# Fitting a nanobody to ribonuclease P protein component 2

The target is ribonuclease P protein component 2, a subunit of the enzyme that trims precursor tRNAs. Its binding site spans helices and a neighboring strand, mixing exposed hydrophobic side chains with charged ones.

Target sequence: MRQVSSMEDKPKTLPASLRAKRRYIIFEVVSEKPIDYIELVGAIWRSFLDFLGELKTSELNFWLIKNLYDPKTQRGIIRCSPDQVEYVRAALSLIDQIGETRALIKVNSVTGTIKSAKKKYLGFTDLTDFEK

Starting nanobody: EVQLVESGGGVVQPGGSLRLSCAASGFTIRFNPLYWYRQAAGIERELIASIYIPDRTYYVKSVKGRFTISRDNSENTMYLQMNSLRAEDTGLYYCATREVMGTDDRGGRHWGQGTLVTVSS

A model of the two together, with the target as the first chain:
């Protein structure tokens, strides 16, 4: 019996073709000194603001996933909309200093699922506390 | 759940001041950009102020110098100080944030219900 009321018409899980598509950018920060999450995310937002201007930056679907940033390897995962991957890659490529520390950000790969992204660069045990 | 609750709106004369608050729950504002929008009757919401990590701010030209966005991470609350108010500042004021970090199910913004500011003599 299919759901036929307005409350019963709401799907419990949206079909895959209707869910928001996502991309996951796996990256590594190469730097002279350790870079913490706040420094990194601030630098990336600043790069967007300088590169795109403030109105376009306000429209980005960009998330640096805090619990997936590993301070030991300085690897992490960014989630964004598929049409914004190239904006993110460009903003990352423009960074050559974070705070007082020389740094660059290498994009290692881009995936369509979080599961694939996690397997490529963070290792299974580094992910035990990632859901917040 | 993520919630944003605006307060501090009211009726004020031209030239007056108001301070709006946006209390957040269900996430920490420290790690998220936050936004103020306003909506005049019959017009789409417009972005008027933003605060980014760690503390970089942005204002549209019509409010720059008169409005100040700020936040208090310990109270998990964002503010908009509005000075030198004008009739054209009348409208519903909304705070907004991006999707809470670490969730894969939402790609949209979270909005409050709005607080009304009326500037009239």
């Amino acid at each position: 019996m299919r759901q036929v009321s307005s409350m019963e018409d709401k799907p419990k899980t949206l079909p895959a073709s209707l869910r928001a598509k996502r991309r996951y950018i796996i990256f590594e920060v190469v730097s002279e000194k350790p870079i913490d999450y706040i420094e990194l995310v601030g630098a990336i937002w600043r790069s967007f603001l300088d590169f795109l201007g403030e109105l376009k930056t306000s429209e980005l679907n960009f998330w640096l996933i805090k619990n997936l940033y590993d301070p030991k390897t300085q690897r992490g995962i960014i989630r964004c909309s598929p049409d914004q991957v190239e904006y993110v890659r460009a903003a990352l490529s423009l960074i050559d200093q974070i705070g007082e520390t020389r740094a660059l950000i290498k994009v290692n790969s881009v995936t369509g699922t979080i599961k694939s992204a996690k397997k490529k660069y963070l290792g299974f045990t580094d992910l035990t506390d990632f859901e917040k | 759940e993520v919630q944003l609750v605006e307060s501090g709106g009211g009726v004020v004369q031209p030239g007056g001041s108001l301070r709006l608050s946006c209390a957040a729950s269900g996430f920490t504002i420290r790690f998220n950009p936050l936004y103020w929008y306003r909506q005049a009757a019959g017009i789409e919401r417009e972005l008027i102020a933003s605060i980014y990590i760690p503390d970089r701010t942005y204002y549209v030209k019509s409010v720059k110098g008169r409005f100040t966005i700020s936040r208090d991470n310990s109270e998990n609350t964002m503010y908009l100080q509005m000075n030198s108010l004008r009739a054209e500042d009348t409208g519903l004021y909304y705070c907004a944030t991006r999707e809470v970090m670490g969730t894969d199910d939402r790609g949209g913004r979270h909005w409050g219900q709005g607080t009304l500011v009326t500037v009239s003599s």

Residues are numbered sequentially along each chain, not by an antibody scheme. All structures and binding changes here are computed predictions, not laboratory measurements. Each design is built on the parent sequence, meaning the best one so far, and its mutations carry forward only if it improves on that parent.

## CDR1 and CDR3 around target Trp45, Ser58 and the strands

Were the binder to take on Tyr35 to Asn and Arg98 to Tyr, the predicted result would be a loss of binding. In the parent, Tyr35 rests against target Ser58, while Arg98 hydrogen-bonds to the backbone of target Ser58 and Leu60. The variant has no reliable placement, and neither mutation can be blamed alone.

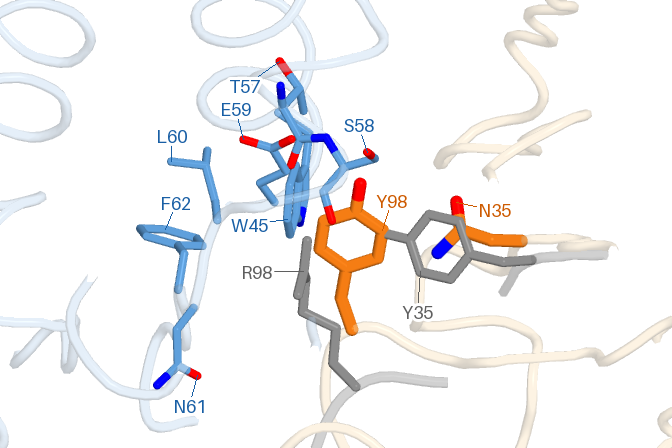
Arg98 to Tyr and Tyr35 to Asn near target Ser58 and Leu60, with old side chains gray, new ones orange and target residues blue. Here and below, any dashes link polar atoms that lie close in one sampled model; the text follows the consensus of the predictions, so the two can differ.

The Asp104 to Glu variant is set against the parent sequence, and its computed binding is inferior. Asp104 only grazes target Arg22 and Arg79. Glutamate keeps the charge and adds one carbon, yet the binding geometry becomes uncertain, which these faint contacts do not explain.

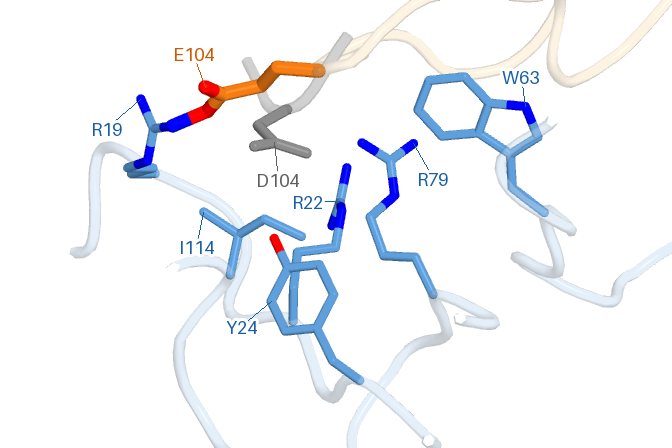
Asp104 to Glu, with target Arg22, Tyr24 and Arg79.

With Pro33 to Gly, the modelled binder may well hold the target far less avidly. The proline ring lies against target Trp45, and with glycine no dependable complex emerges. Glycine removes that nonpolar surface and probably loosens the CDR1 backbone too.

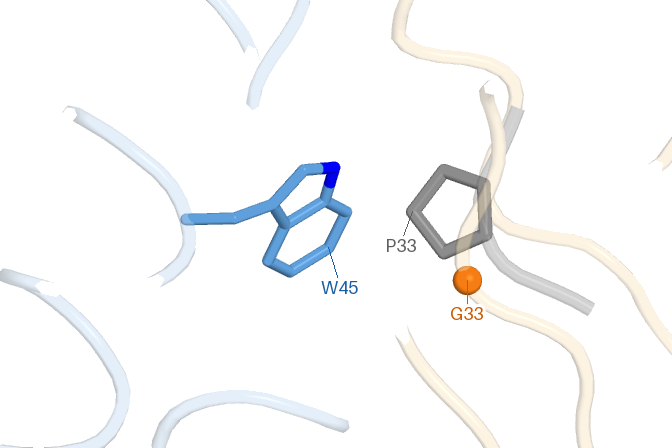
Pro33 to Gly beside target Trp45.

The likely effect of Pro33 to Lys is that predicted binding gets much weaker. A long, charged chain replaces the ring that meets target Trp45, and placement is again unreliable. Since both smaller and larger replacements fail, proline's compact, rigid shape seems to matter.

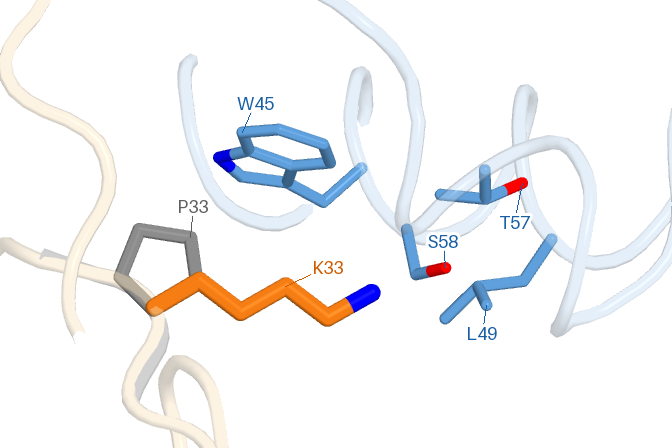
Pro33 to Lys, laid onto the parent's pose, with target Trp45, Leu49 and Thr57.

## The acidic patch and target Trp63

Were the binder to adopt Arg56 to His and Arg98 to Met, the expected result would be an improvement in binding. His56 keeps contact with target Leu49 and trades a salt bridge to target Asp50 for a hydrogen bond to target Glu54. It also removes a positive charge from beside target Arg46. Met98 gives up arginine's hydrogen bonds and lies against target Leu60, Asn61 and Trp63, whose aromatic ring suits a flexible, nonpolar chain. The binder shifts, and its Asp105 gains a salt bridge to target Arg22. Either mutation could be responsible, and both enter the parent sequence.

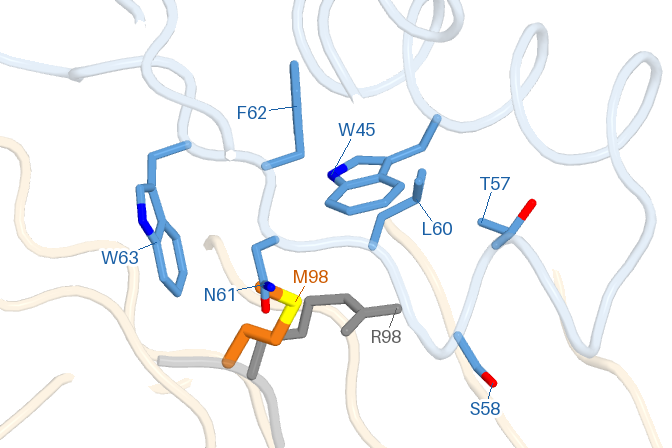
Arg98 to Met among target Leu60, Asn61 and Trp63.

Set against this new parent, the design with Val100 to Phe and Asp104 to Tyr is far inferior in predicted binding. Val100 touches target Trp63 in the parent, and Asp104 now pairs with target Lys118. The variant cannot be placed with confidence, perhaps because of the added aromatic bulk, the lost charge or both.

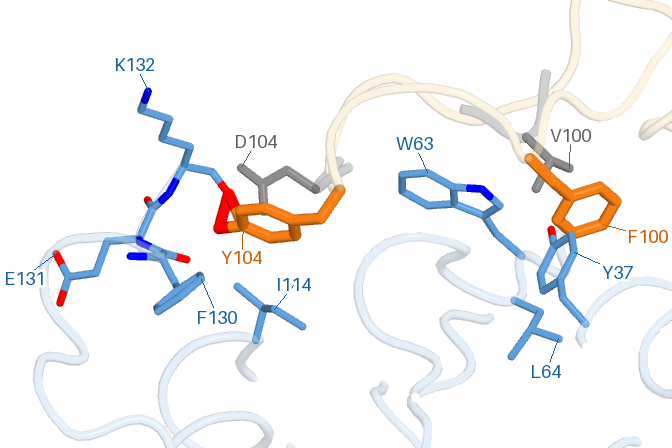
Asp104 to Tyr and Val100 to Phe, with target Tyr37, Trp63 and Leu64.

With His56 to Arg and Val100 to Ile, the modelled binder may well grip the target more avidly. The returning arginine still meets target Leu49 and now forms salt bridges to both Asp50 and Glu54 of the target. Ile100 keeps valine's contact with target Trp63 while offering more nonpolar surface. Together these plausibly outweigh a lost contact between binder Phe31 and target Lys66. This design becomes the parent sequence, differing from the start by Met98 and Ile100.

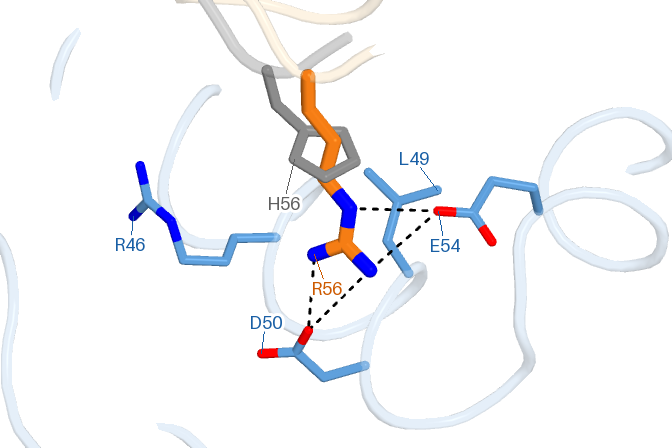
His56 to Arg, with target Leu49, Asp50 and Glu54.

## The middle of CDR3

The likely effect of Gly102 to Thr is that computed binding gets weaker. Glycine brushes target Lys66 and Asn67, whereas threonine finds no consistent partner. The binder moves: its Asp104 loses a backbone hydrogen bond to target Asn67, its Asp105 loses a salt bridge to target Arg79, and its Arg56 nears the like charge of target Arg46. The loop may need glycine's conformational freedom.

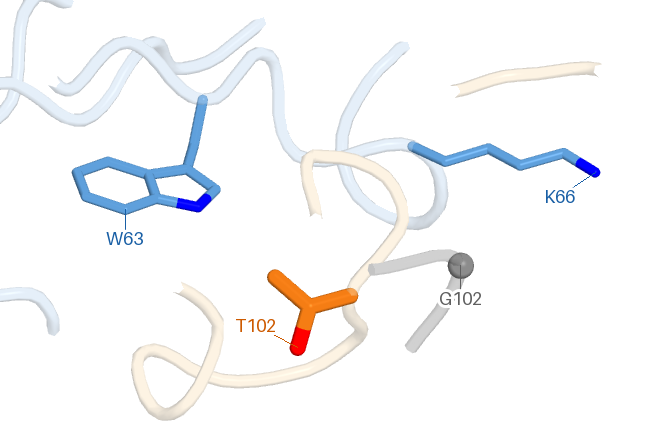
Gly102 to Thr near target Trp63 and Lys66.

Were the binder to take on Asp105 to Trp, the predicted result would be a large loss of binding. Asp105 forms salt bridges with target Arg22 and Arg79 and hydrogen-bonds to target Tyr24. A bulky, neutral ring cannot supply that charge pairing, which may be why no reliable complex appears.

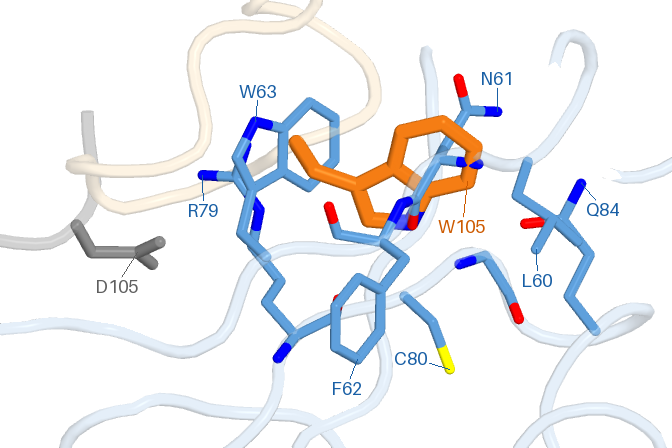
Asp105 to Trp, laid onto the parent's pose, with target Asn61, Trp63 and Arg79.

## The helical face and its borders

The design with Tyr58 to Leu and Glu99 to Arg is compared with the parent sequence, and its predicted binding is inferior. Leu58 still meets target Glu54, and position 99 stays peripheral despite its reversed charge, skimming target Trp63 and now Phe62. As the binder shifts, its Ile100 gains contact with target Trp45 and Phe62, and its Arg56 bonds to the backbone of target Leu49. The losses apparently count for more: binder Tyr52, Asp104 and Asp105 give up their links to target Thr57, Asn67 and Arg22, respectively.

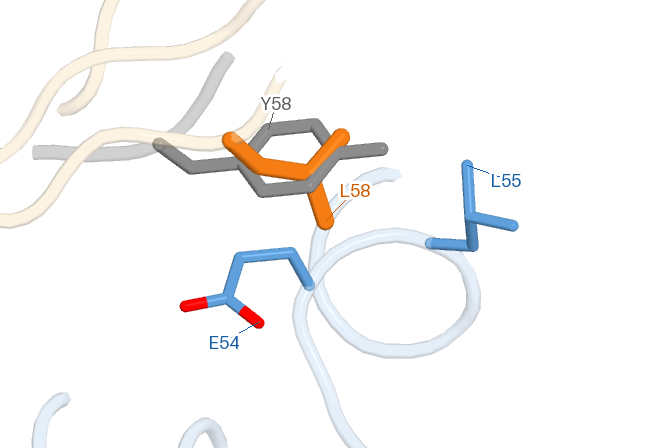
Tyr58 to Leu beside target Glu54 and Leu55.

With Phe31 to Tyr and Met101 to Ile, the modelled binder may well attach less avidly. Either ring at position 31 rests on target Ile38, and position 101 makes only glancing contact, with target Lys66 before and also Tyr37 afterward. The cost may be indirect, since binder Leu47 parts from target Leu55 and binder Asp104 loses its backbone bond to target Asn67.

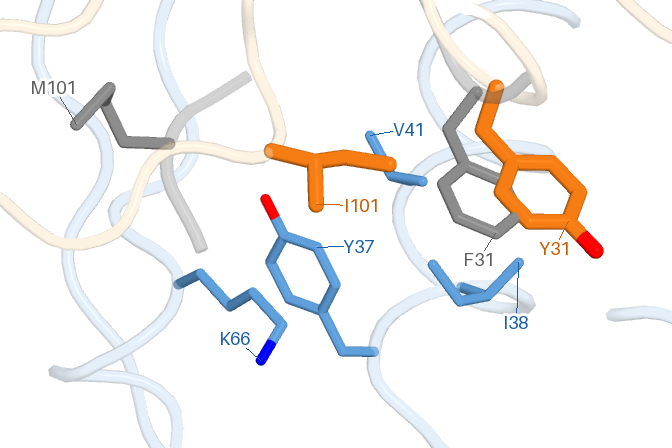
Met101 to Ile and Phe31 to Tyr, with the parent laid onto the new pose, near target Tyr37, Ile38 and Lys66.

The likely effect of Ile53 to Leu with Tyr58 to Asp is that predicted binding gets much weaker. In the parent, Ile53 covers target Val41 and Gly42, and Tyr58 lies along target Glu54. The variant's position is unresolved. Repulsion between the new aspartate and that glutamate is plausible, though leucine's different branching could contribute.

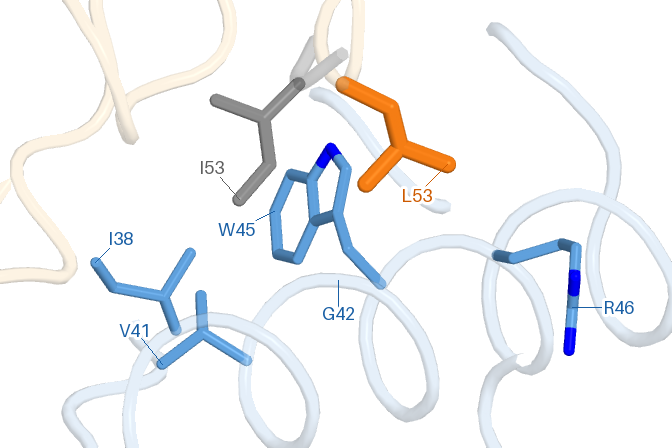
Ile53 to Leu, with target Val41, Gly42 and Trp45.

Were the binder to carry Tyr35 to Arg and Arg56 to Lys, the expected result would be a steep loss of binding. The first mutation replaces the ring against target Ser58 with a charged chain. The second keeps its charge but lacks arginine's broad, forked tip, which spans target Asp50 and Glu54. No trustworthy structure is available to separate their effects.

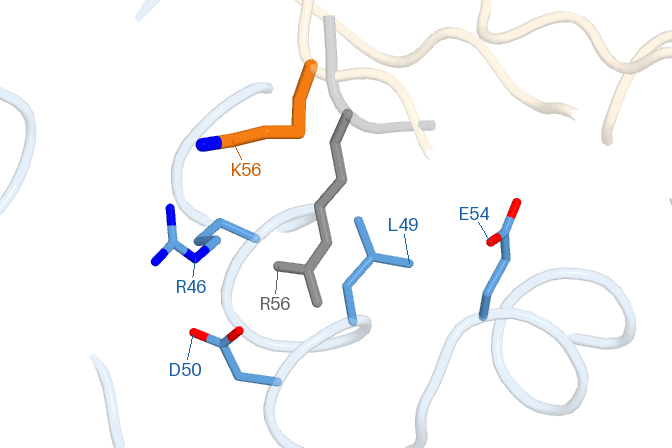
Arg56 to Lys near target Arg46, Asp50 and Glu54.

Set against the parent sequence, the design with Arg56 to Val and Met98 to Tyr shows far inferior computed binding. Valine cannot form the salt bridges to target Asp50 and Glu54, and tyrosine puts a rigid ring where methionine meets target Asn61. Both designs containing Tyr98 lack a reliable placement, but each carries a second mutation.

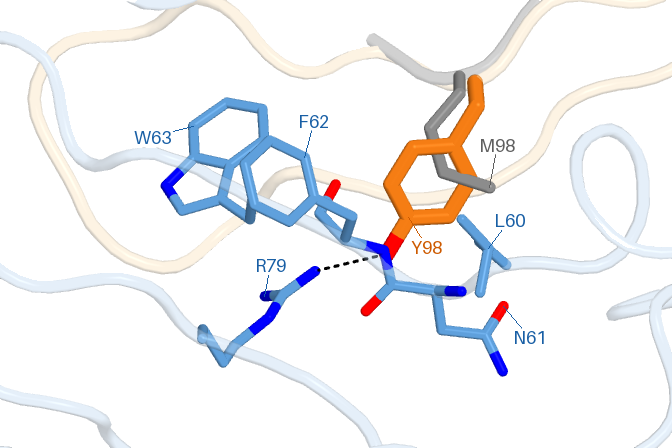
Met98 to Tyr, with target Leu60, Asn61 and Trp63.

## Around target Arg46 and Arg79

With Ile53 to Ser, the modelled binder may well engage the target more avidly. Nonpolar contact with target Val41 and Gly42 gives way to a hydrogen bond with target Arg46. In the shifted complex, binder Asp55 forms a salt bridge to the same arginine, and binder Arg56 bonds to the backbone of target Leu49.

This polar network seems to outweigh the costs: binder Arg56 sits near the like charge of target Arg46, and binder Tyr52 and Asp104 lose their links to target Thr57 and Asn67. Ser53 joins the parent sequence.

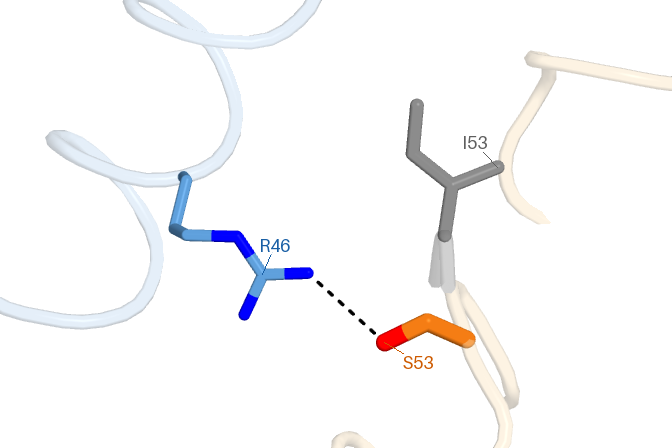
Ile53 to Ser beside target Arg46, with the previous parent laid onto the new pose.

The likely effect of Asp105 to Ile is that predicted binding gets far weaker. In this parent, Asp105 only skims target Trp63 and Arg79, so its direct contacts hardly explain the size of the drop. Isoleucine finds no lasting partner and the binder moves, separating its Ser53 and Asp55 from target Arg46 and breaking its Gly102 backbone bond to target Tyr37. Taken with the tryptophan result, this suggests that a small acidic residue here helps orient the binder.

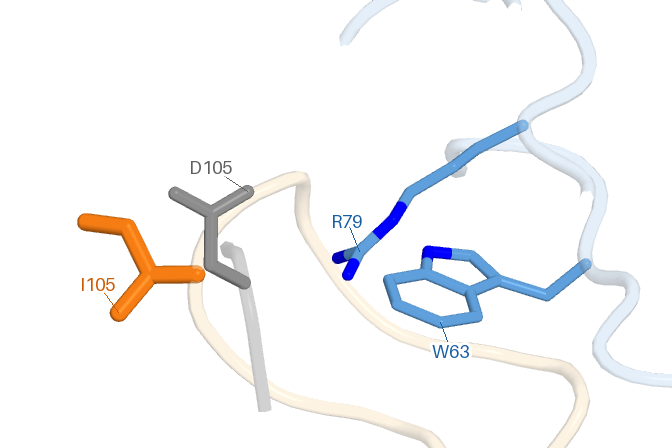
Asp105 to Ile, with target Trp63 and Arg79.

Were the binder to take on Tyr35 to Gln and Arg56 to Asn, the predicted result would be a large loss of binding. Glutamine removes the ring against target Ser58, and the short, neutral asparagine cannot form salt bridges to target Asp50 and Glu54. Either loss could explain why the variant has no well-defined position.

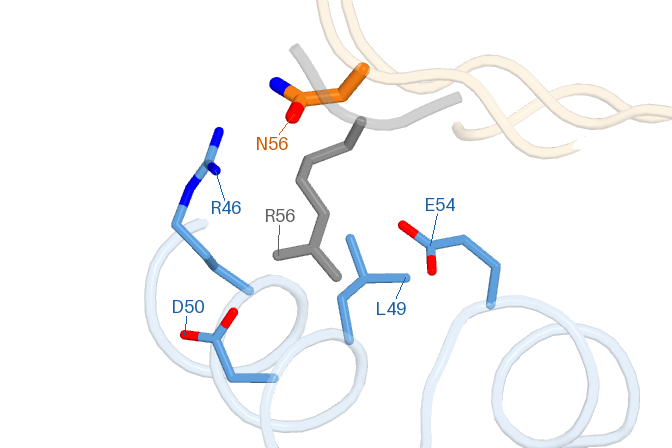
Arg56 to Asn, laid onto the parent's pose, with target Leu49, Asp50 and Glu54.

## The whole interface

The best design combines Ile53 to Ser, Arg98 to Met and Val100 to Ile. It is predicted to bind far better than the start, although confidence in its interface is only moderate.

Final nanobody: EVQLVESGGGVVQPGGSLRLSCAASGFTIRFNPLYWYRQAAGIERELIASIYSPDRTYYVKSVKGRFTISRDNSENTMYLQMNSLRAEDTGLYYCATMEIMGTDDRGGRHWGQGTLVTVSS

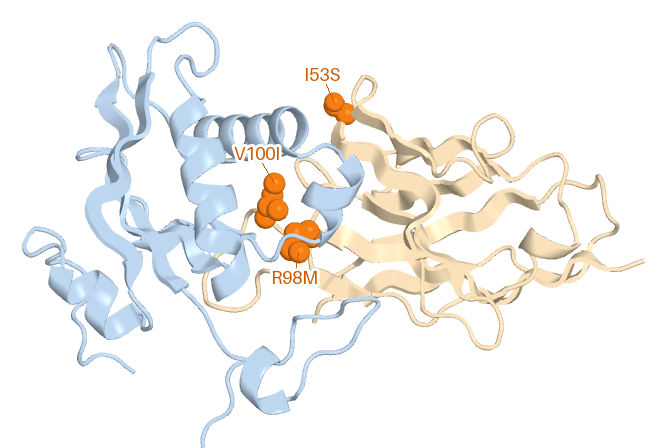
The final complex, with the target pale blue, the binder pale orange and the side chains that differ from the start as orange spheres.

The predictions favor a hydrophobic center with polar edges. In the center, binder Pro33, Tyr52 and Ile100 surround target Trp45, binder Phe31 and Met101 cover target Ile38, and a flexible Met98 lies against target Asn61. In CDR2, a small, polar Ser53 and an acidic Asp55 suit target Arg46, while Arg56 reaches target Asp50 and Glu54. Of the retained mutations, only Ser53 shows its benefit in isolation.

In CDR3, the predictions favor keeping Gly102, whose backbone bonds to target Tyr37 and Lys66, and the aspartates at 104 and 105, even where their contacts look faint. They argue most clearly against replacing Pro33 or making position 105 hydrophobic. Paired mutations suggest, less firmly, keeping the binder's tyrosines at 35 and 58 and avoiding aromatic rings at 98 and 100.